Engineer: What is the target, and where does the binder sit?

Analyst: It is a LysR family transcriptional regulator from Pseudomonas aeruginosa, possibly just one domain. The modelled site is mostly helical, with hydrophobic side chains bordered by charged ones and adjoining loops. None of these binders has been made or assayed, so all structures and outcomes are computed.

Engineer: The target sequence is: MKTLGFSDDFDLYISVALTGSFSETGRVFEMPASSVMRRINNLEEKLETRLINRSTKKLVLTETGALFLKHARKISENINQARNEIKEHTSSAVGINLANK

The starting nanobody is: QVQLQESGGGLVQPGGSLRLSCAASGRISSDYISSWFRQAPGKEREFVAVASGSGRDKFYADSVQGRFTVSRDDAKNTVYLQMNSLKPEDTAVYYCAIRQDVASLDEDRYWGQGTQVTVSS

Structure prediction before any mutation:
């Protein structure tokens, strides 16, 4: 399975886990709660496991959901770190370029 | 058992800034999750922001993205909401909430009493 289609799903999943709410996550990603739920369902299908238990009125992570969350957080952190490092380099390069012209 | 005490609300002009604080007392896990909500008169309480225990994972409602920032001081068990570029539509009672971890149920979420923020010229 290629990871390119996973990147938005990682942050979406982390948000659902932290908020405990499809609706609150929808506020974050500007989508309806039903769309959040559908993308989580698709993620579970791709992984062939249940990550979130929906049998109660509240969302609770499964054991595999907690494991996936651990990895999703590291991956998201690494992506953000890479983006920030590139932004710092571009800002420094712009400043250096202006000085060098 | 966790108790939350919010402070820092007040009256501010449009474009101004406020910093809300939420001091937590009692036993708190290292993995607690902090959230901010707000409720304007006659409206439902709405989500504003959430942050993981370390503060590394932060998410904001689209309406406040880029203007509000969450942070925390673990030494003081205090969570902050920095609100910049305030608008009249940000007027609401702001609530702090804490979950002990991602496995806890919603009924285990602790709530503060709220602090009024009024943005008006």
């Amino acid at each position: 399975m290629k990871t390119l289609g996973f990147s938005d799903d990682f942050d979406l999943y982390i948000s659902v886990a932290l908020t405990g709410s499809f609706s609150e996550t929808g506020r974050v990603f500007e989508m309806p709660a039903s769309s959040v739920m559908r993308r989580i369902n698709n993620l579970e299908e791709k992984l062939e496991t249940r990550l979130i238990n929906r049998s109660t009125k509240k969302l609770v992570l499964t054991e595999t959901g907690a494991l996936f969350l651990k990895h999703a957080r590291k991956i998201s952190e690494n992506i953000n770190q890479a983006r920030n490092e590139i932004k710092e380099h571009t800002s420094s390069a712009v400043g250096i370029n202006l000085a060098n012209k | 058992q966790v108790q939350l005490q919010e402070s820092g609300g007040g009256l501010v002009q449009p474009g101004g800034s406020l910093r809300l604080s939420c001091a937590a007392s009692g036993r708190i896990s290292s993995d607690y999750i902090s959230s901010w909500f707000r409720q304007a008169p006659g409206k439902e309480r709405e989500f504003v922001a959430v942050a993981s225990g370390s503060g590394r994972d932060k998410f904001y409602a689209d309406s406040v993205q880029g203007r509000f920032t969450v942070s925390r001081d673990d030494a003081k068990n205090t969570v902050y909401l920095q609100m910049n570029s305030l608008k009249p539509e940000d007027t609401a009672v702001y609530y702090c909430a804490i979950r002990q971890d991602v496995a806890s149920l919603d009924e285990d979420r602790y709530w503060g009493q709220g602090t009024q923020v009024t943005v008006s010229s």

Numbering sequentially along each chain, what touches what?

Analyst: Binder Ile33, Phe47, Val50 and Phe59 cover a patch around target Leu18, Thr19 and Val28. CDR2 forms salt bridges with target Arg73 and Glu77, while CDR3 reaches target Ala17, Glu24 and the loop from Lys58 to Leu61.

Engineer: Mutations are all in the binder, and each candidate is built on and compared with the incumbent, the best design so far. How does Arg56→Ile + Asp57→Asn + Ala103→Glu + Asp108→Pro fare?

Analyst: The modelled interface improves, making this the incumbent. In CDR2, Ile56 rests against target Glu77 instead of forming a salt bridge, and Asn57 trades a salt bridge with target Arg73 for a hydrogen bond. In CDR3, Ala103 only grazed target Val60, whereas Glu103 meets Leu61 and Ala66, with a backbone hydrogen bond to Leu61. Position 108 stays clear of the target. Better CDR3 seating may outweigh the lost bridges, but no mutation is isolated.

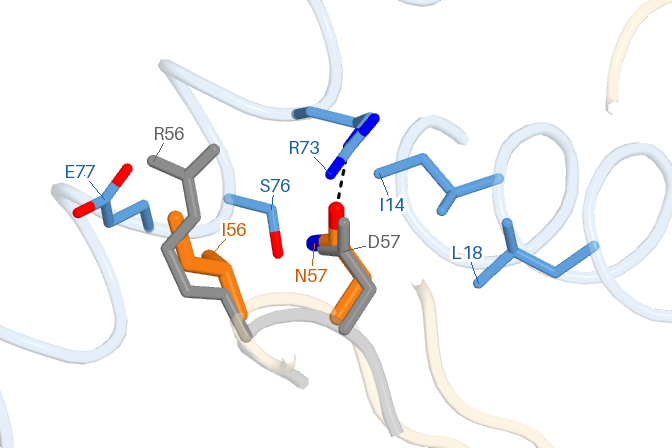
Asp57→Asn and Arg56→Ile near target Ile14, Arg73 and Glu77, with old side chains gray, new ones orange and target residues blue. Only one of the repeated predictions is pictured each time, with dashes for its possible hydrogen bonds; the text counts only contacts that most of the models share.

Engineer: What about Asn57→Tyr + Glu103→Leu + Ser104→Arg + Pro108→Asp?

Analyst: It is predicted to bind far more weakly, with no reliable placement on the target. Tyrosine may be too bulky where Asn57 met target Ile14 and Arg73. CDR3 also loses the Glu103 side chain and gains a long arginine beside target Leu59 and Val60. The cause cannot be singled out.

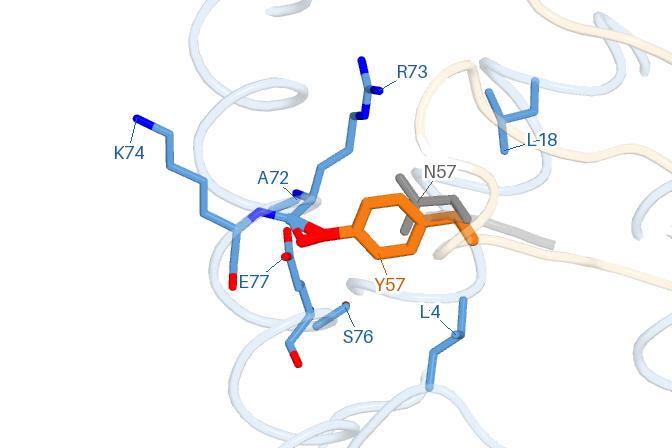
Asn57→Tyr with target Leu18, Arg73, Ser76 and Glu77.

Engineer: And Ser52→Asp, in CDR2?

Analyst: Binding is predicted to tighten, and this becomes the incumbent. Ser52 touched target Leu18 and hydrogen-bonded to Arg73. Aspartate keeps the Leu18 contact and forms a salt bridge with Arg73, so a short acid seems well matched here. Nearby, binder Asn57 switches its hydrogen bond to target Ser76 and Ile56 gains target Asn80. Binder Val102 shifts from target Ala17 and Leu69 to Arg73.

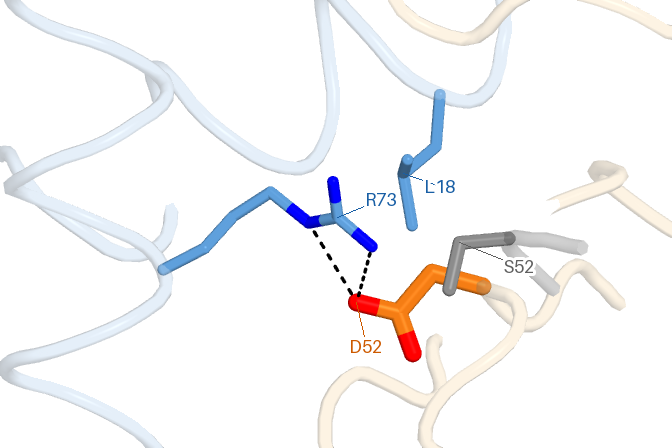
Ser52→Asp beside target Leu18 and Arg73.

Engineer: What does Lys58→Thr do?

Analyst: The modelled interface is essentially unchanged, so the incumbent stays. Neither side chain at this CDR2 position engages the target consistently, which probably explains why the charge is dispensable.

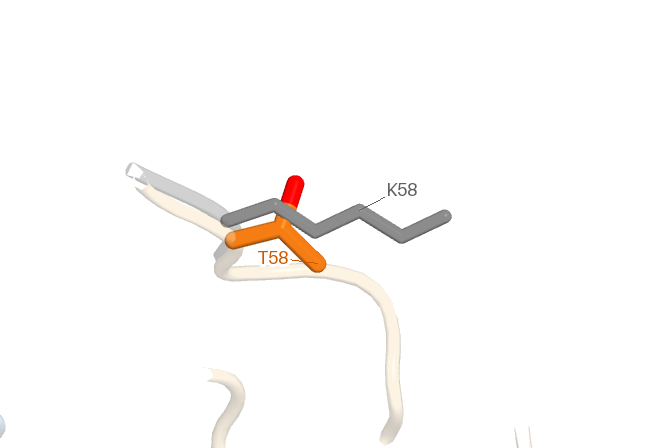
Lys58→Thr, with no target residue close enough to draw.

Engineer: How about Ile56→Ser + Asn57→Asp + Glu103→Gly + Leu105→Pro?

Analyst: The modelled interface deteriorates sharply, and no dependable complex emerges. Ile56 lay against target Glu77 and Asn80, Asn57 bonded to Ser76, and Glu103 touched Ala66. Binder Leu105 sat among target Ala17, Gly20, Leu59 and Leu61. Smaller side chains could forfeit packing, and glycine and proline could reshape CDR3. Asp57 was present at the start, so it is a less obvious suspect.

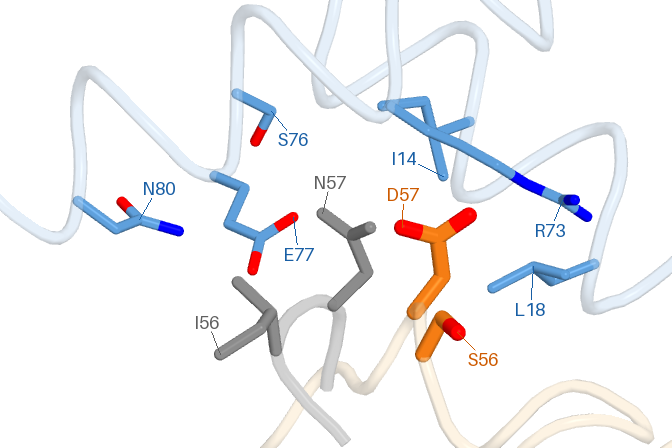
Asn57→Asp and Ile56→Ser near target Ile14, Arg73, Ser76, Glu77 and Asn80.

Engineer: What happens with Val50→Ile + Ser54→Lys + Asp106→Tyr + Arg109→Tyr?

Analyst: This candidate is predicted to bind more weakly and is set aside. Ile50 keeps valine's contacts with target Leu18 and Thr19, while Lys54 makes no lasting contact. In CDR3, Tyr106 retains target Val60 but loses Lys58. Arg109 had a salt bridge with target Glu24 and a hydrogen bond to the Thr19 backbone; tyrosine merely brushes Leu18. That loss plausibly outweighs a new bridge from binder Glu103 to target Arg73, though the mutations are not separated.

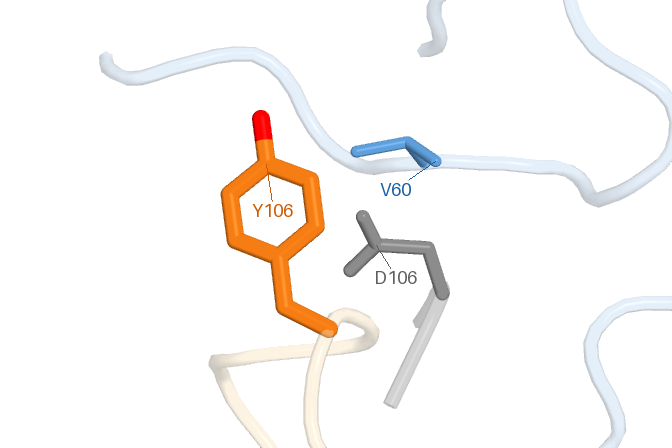
Asp106→Tyr beside target Val60, with the old binder laid onto the new pose.

Engineer: What about Gln100→Leu?

Analyst: Predicted binding holds level, and the incumbent remains. This CDR3 position has no persistent target contact with either residue, so the added hydrophobicity apparently finds nothing to bury against.

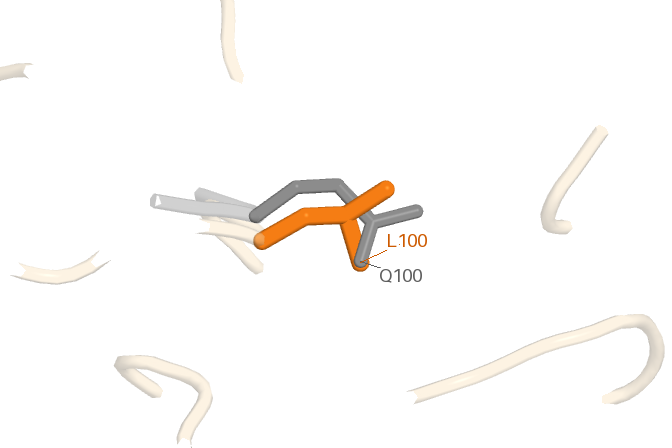
Gln100→Leu, with no target residue near enough to show.

Engineer: And Ser54→Ala?

Analyst: It makes little difference to the modelled interface and is not adopted. Ser54, in CDR2, only skimmed target Glu77. Alanine loses that touch, and binder Asp106 slips off target Val60, without evident cost. The hydroxyl seems unnecessary.

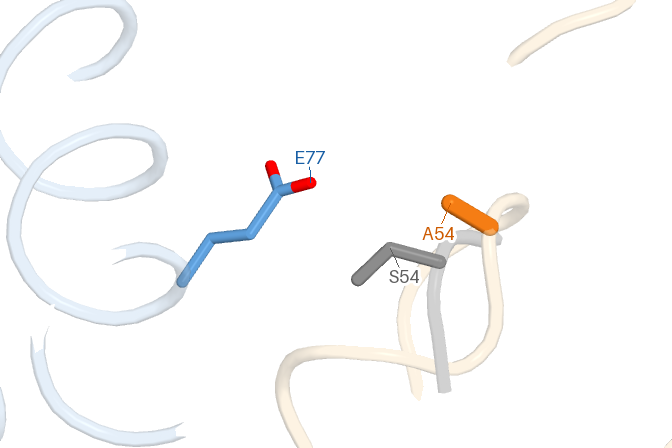
Ser54→Ala near target Glu77.

Engineer: How does Val50→Ser + Asp52→Tyr + Phe59→Met + Glu103→Asp do?

Analyst: Much weaker binding is predicted, and the nanobody finds no convincing position. Val50, Asp52 and Phe59 all touched target Leu18. Serine offers less hydrophobic surface, tyrosine cannot form the Arg73 salt bridge, and methionine lacks a flat ring. Asp103 also has less reach toward target Ala66. Any of these could contribute.

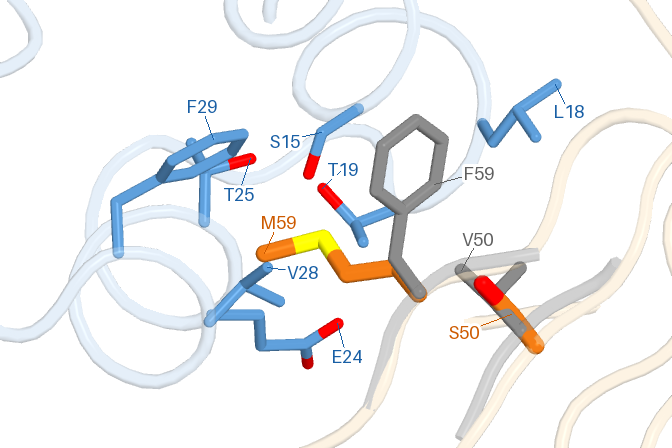
Phe59→Met and Val50→Ser near target Leu18, Thr19, Val28 and Phe29, with the variant laid onto the earlier design's pose.

Engineer: What comes of Gly53→Ile + Ser54→Ala + Ile56→Glu + Val102→Ala?

Analyst: A large deterioration in the modelled interface. Glu56 puts a negative charge beside target Glu77 and loses isoleucine's contact with Asn80. Ala102 only skims target Arg73, where valine made firm contact, and Ile53 adds bulk without finding a partner. Ser54→Ala was neutral alone, so charge repulsion and looser packing around Arg73 are likelier causes.

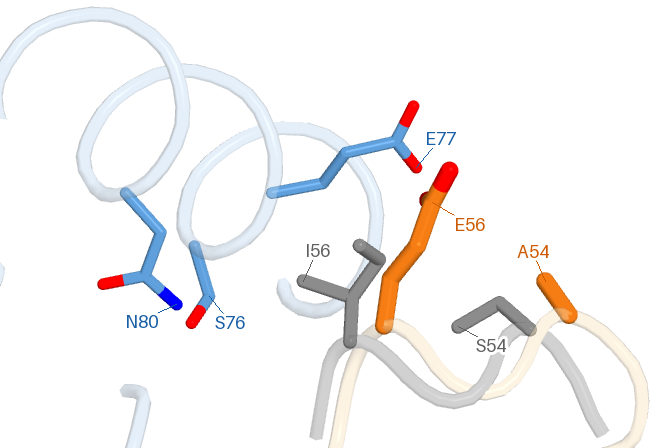
Ile56→Glu and Ser54→Ala near target Ser76, Glu77 and Asn80.

Engineer: And Gly53→Asn + Ser54→Leu + Leu105→Lys + Asp106→Ile?

Analyst: Predicted binding is far weaker. Asn53 does hydrogen-bond to target Arg73, and Leu54 meets Arg73 and Glu77. But Lys105 leaves the hydrophobic pocket at target Ala17, Gly20, Leu59 and Leu61, and Ile106 moves in from beside Lys58 and Val60. The binder shifts, and its framework Phe37 and Phe47 lose target Glu24 and Val28, respectively. The pocket may reject a charge, forcing a rearrangement that the new contacts cannot repay.

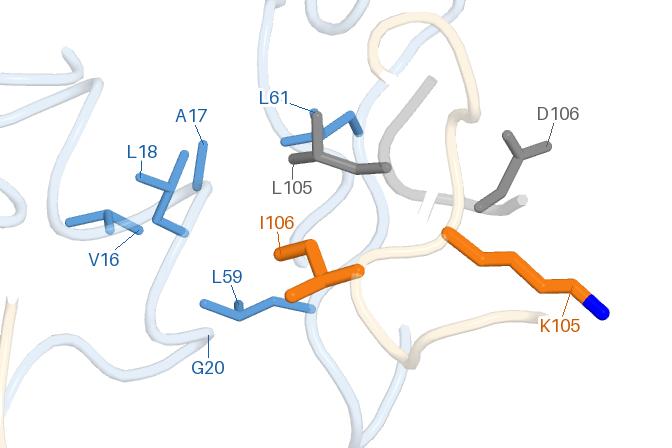
Asp106→Ile and Leu105→Lys at target Ala17, Gly20, Leu59 and Leu61, with the old binder laid onto the new pose.

Engineer: What about Ile33→Asn + Ser54→Ala + Arg99→Ser + Leu105→Gly?

Analyst: The modelled interface deteriorates severely, leaving the binding mode uncertain. Ile33, in CDR1, covered target Leu18 and becomes polar. Serine probably cannot reach the target Ala17 and Leu18 backbone as Arg99 did, and glycine has no side chain to fill Leu105's pocket. Several supports go at once, so their shares are unknown.

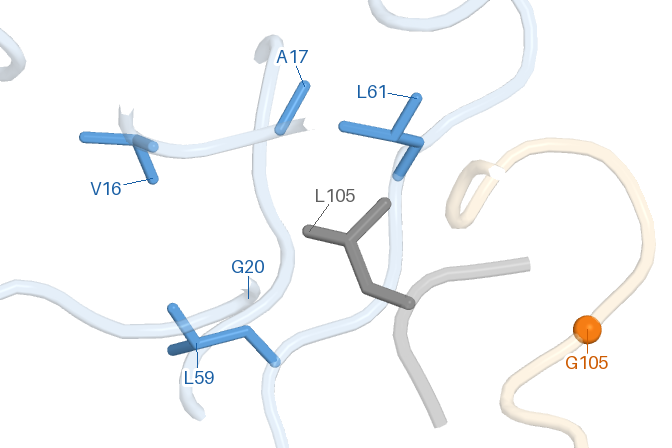
Leu105→Gly near target Ala17, Gly20, Leu59 and Leu61, with the variant laid onto the earlier design's pose.

Engineer: How does Leu105→Val fare?

Analyst: Predicted binding is about the same, so the incumbent keeps its leucine. Valine loses target Gly20 but still touches Ala17, Leu59 and Leu61. The pocket appears to accept a somewhat smaller aliphatic side chain.

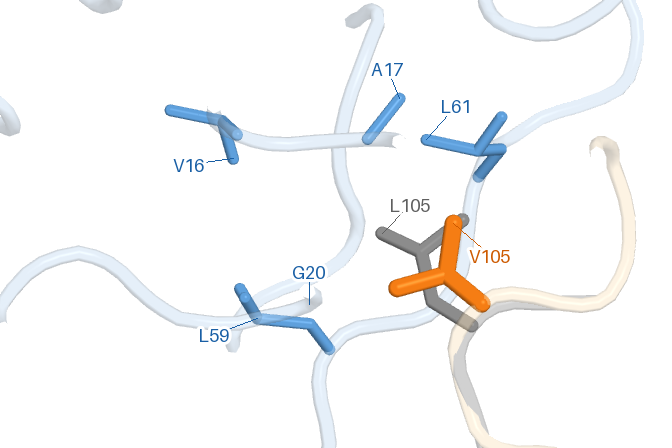
Leu105→Val among target Ala17, Gly20, Leu59 and Leu61.

Engineer: And Phe59→Leu?

Analyst: This candidate is predicted to bind much more weakly, with no trustworthy docking arrangement. Phe59, in CDR2, spanned target Asp11, Ile14, Ser15, Leu18, Val28 and Phe29. Leucine is hydrophobic too, so the ring's size and flat shape probably matter. That also fits the earlier candidate carrying methionine here.

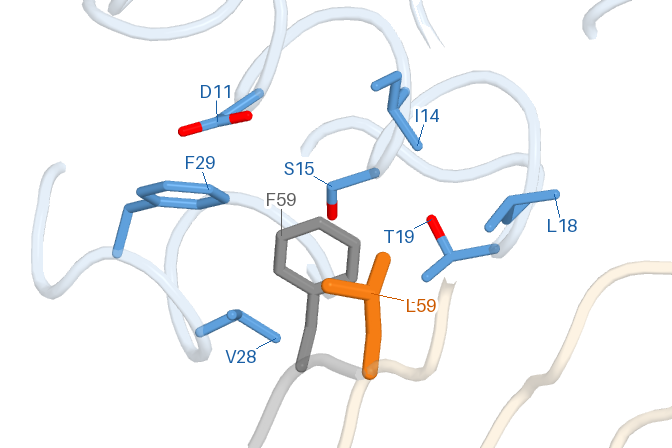
Phe59→Leu among target Asp11, Ile14, Ser15, Leu18, Val28 and Phe29.

Engineer: What does Arg99→Val do?

Analyst: The modelled interface deteriorates. From CDR3, arginine hydrogen-bonded to the backbone of target Ala17 and Leu18. Valine is short, has no side-chain donor and makes no sustained contact. Binder Val50 also loses target Thr19, and Val102 loses Arg73. New contacts from binder Ser54 and Glu103 apparently fail to compensate.

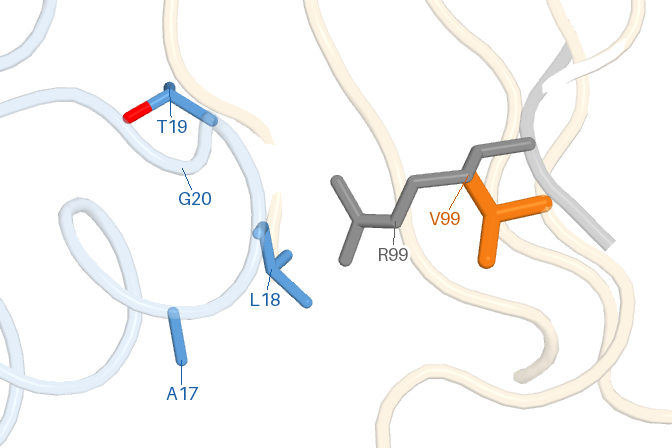
Arg99→Val near target Ala17, Leu18, Thr19 and Gly20.

Engineer: And Asp52→Val?

Analyst: Predicted binding weakens greatly. Valine still touches target Leu18 and Arg73, but the salt bridge is gone, as is binder Asn57's hydrogen bond to target Ser76. Since serine could hydrogen-bond to Arg73 and aspartate did better still, this position seems to need a small polar partner for the arginine.

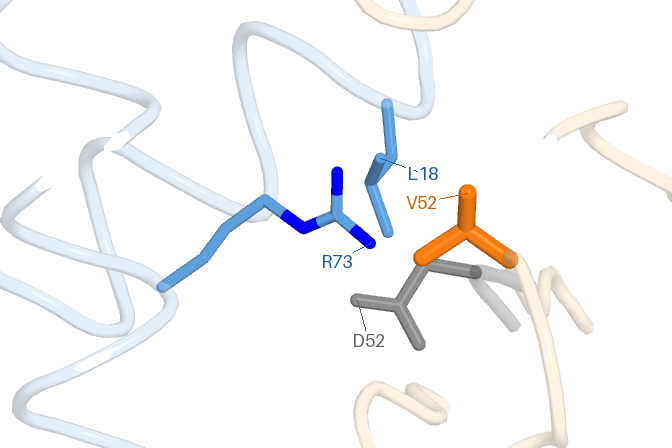
Asp52→Val beside target Leu18 and Arg73.

Engineer: Which design is best overall?

Analyst: The incumbent carrying Ser52→Asp + Arg56→Ile + Asp57→Asn + Ala103→Glu + Asp108→Pro. It is predicted to bind far more tightly than the starting nanobody, with a confidently modelled interface.

Its sequence is: QVQLQESGGGLVQPGGSLRLSCAASGRISSDYISSWFRQAPGKEREFVAVADGSGINKFYADSVQGRFTVSRDDAKNTVYLQMNSLKPEDTAVYYCAIRQDVESLDEPRYWGQGTQVTVSS

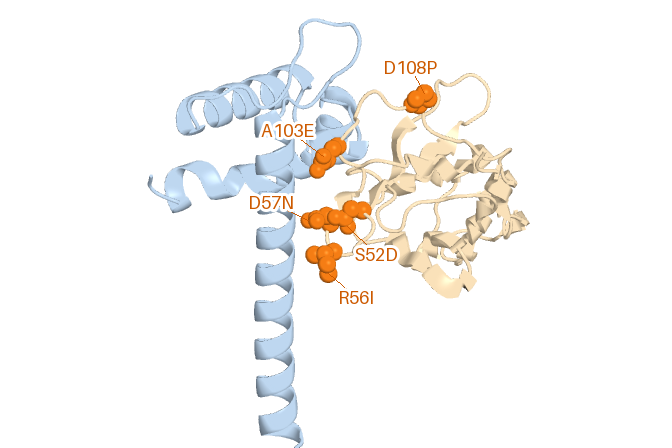
The final complex, with the target pale blue, the binder pale orange and side chains that differ from the start as orange spheres.

Engineer: So what does this target want from a binder?

Analyst: The predictions favor an aromatic ring at binder position 59 over the target's Leu18 and Val28 patch, a short acid at 52 facing target Arg73, and a long hydrogen-bond donor at 99 reaching the target's Ala17 and Leu18 backbone. Single mutations support each of these. At 105, leucine or valine suits the pocket by target Leu59 and Leu61.

Less directly, they favor keeping hydrophobic residues at binder positions 33, 50 and 102, and Arg109 opposite target Glu24. Ile56, Asn57, Glu103 and Pro108 are supported only as a group, while 54, 58 and 100 tolerate the single changes tried.

They argue against shrinking Phe59 or putting valine at 52 or 99. On the weaker evidence of combined mutations, they also disfavor an acid at 56 beside target Glu77, and lysine, glycine or proline at 105.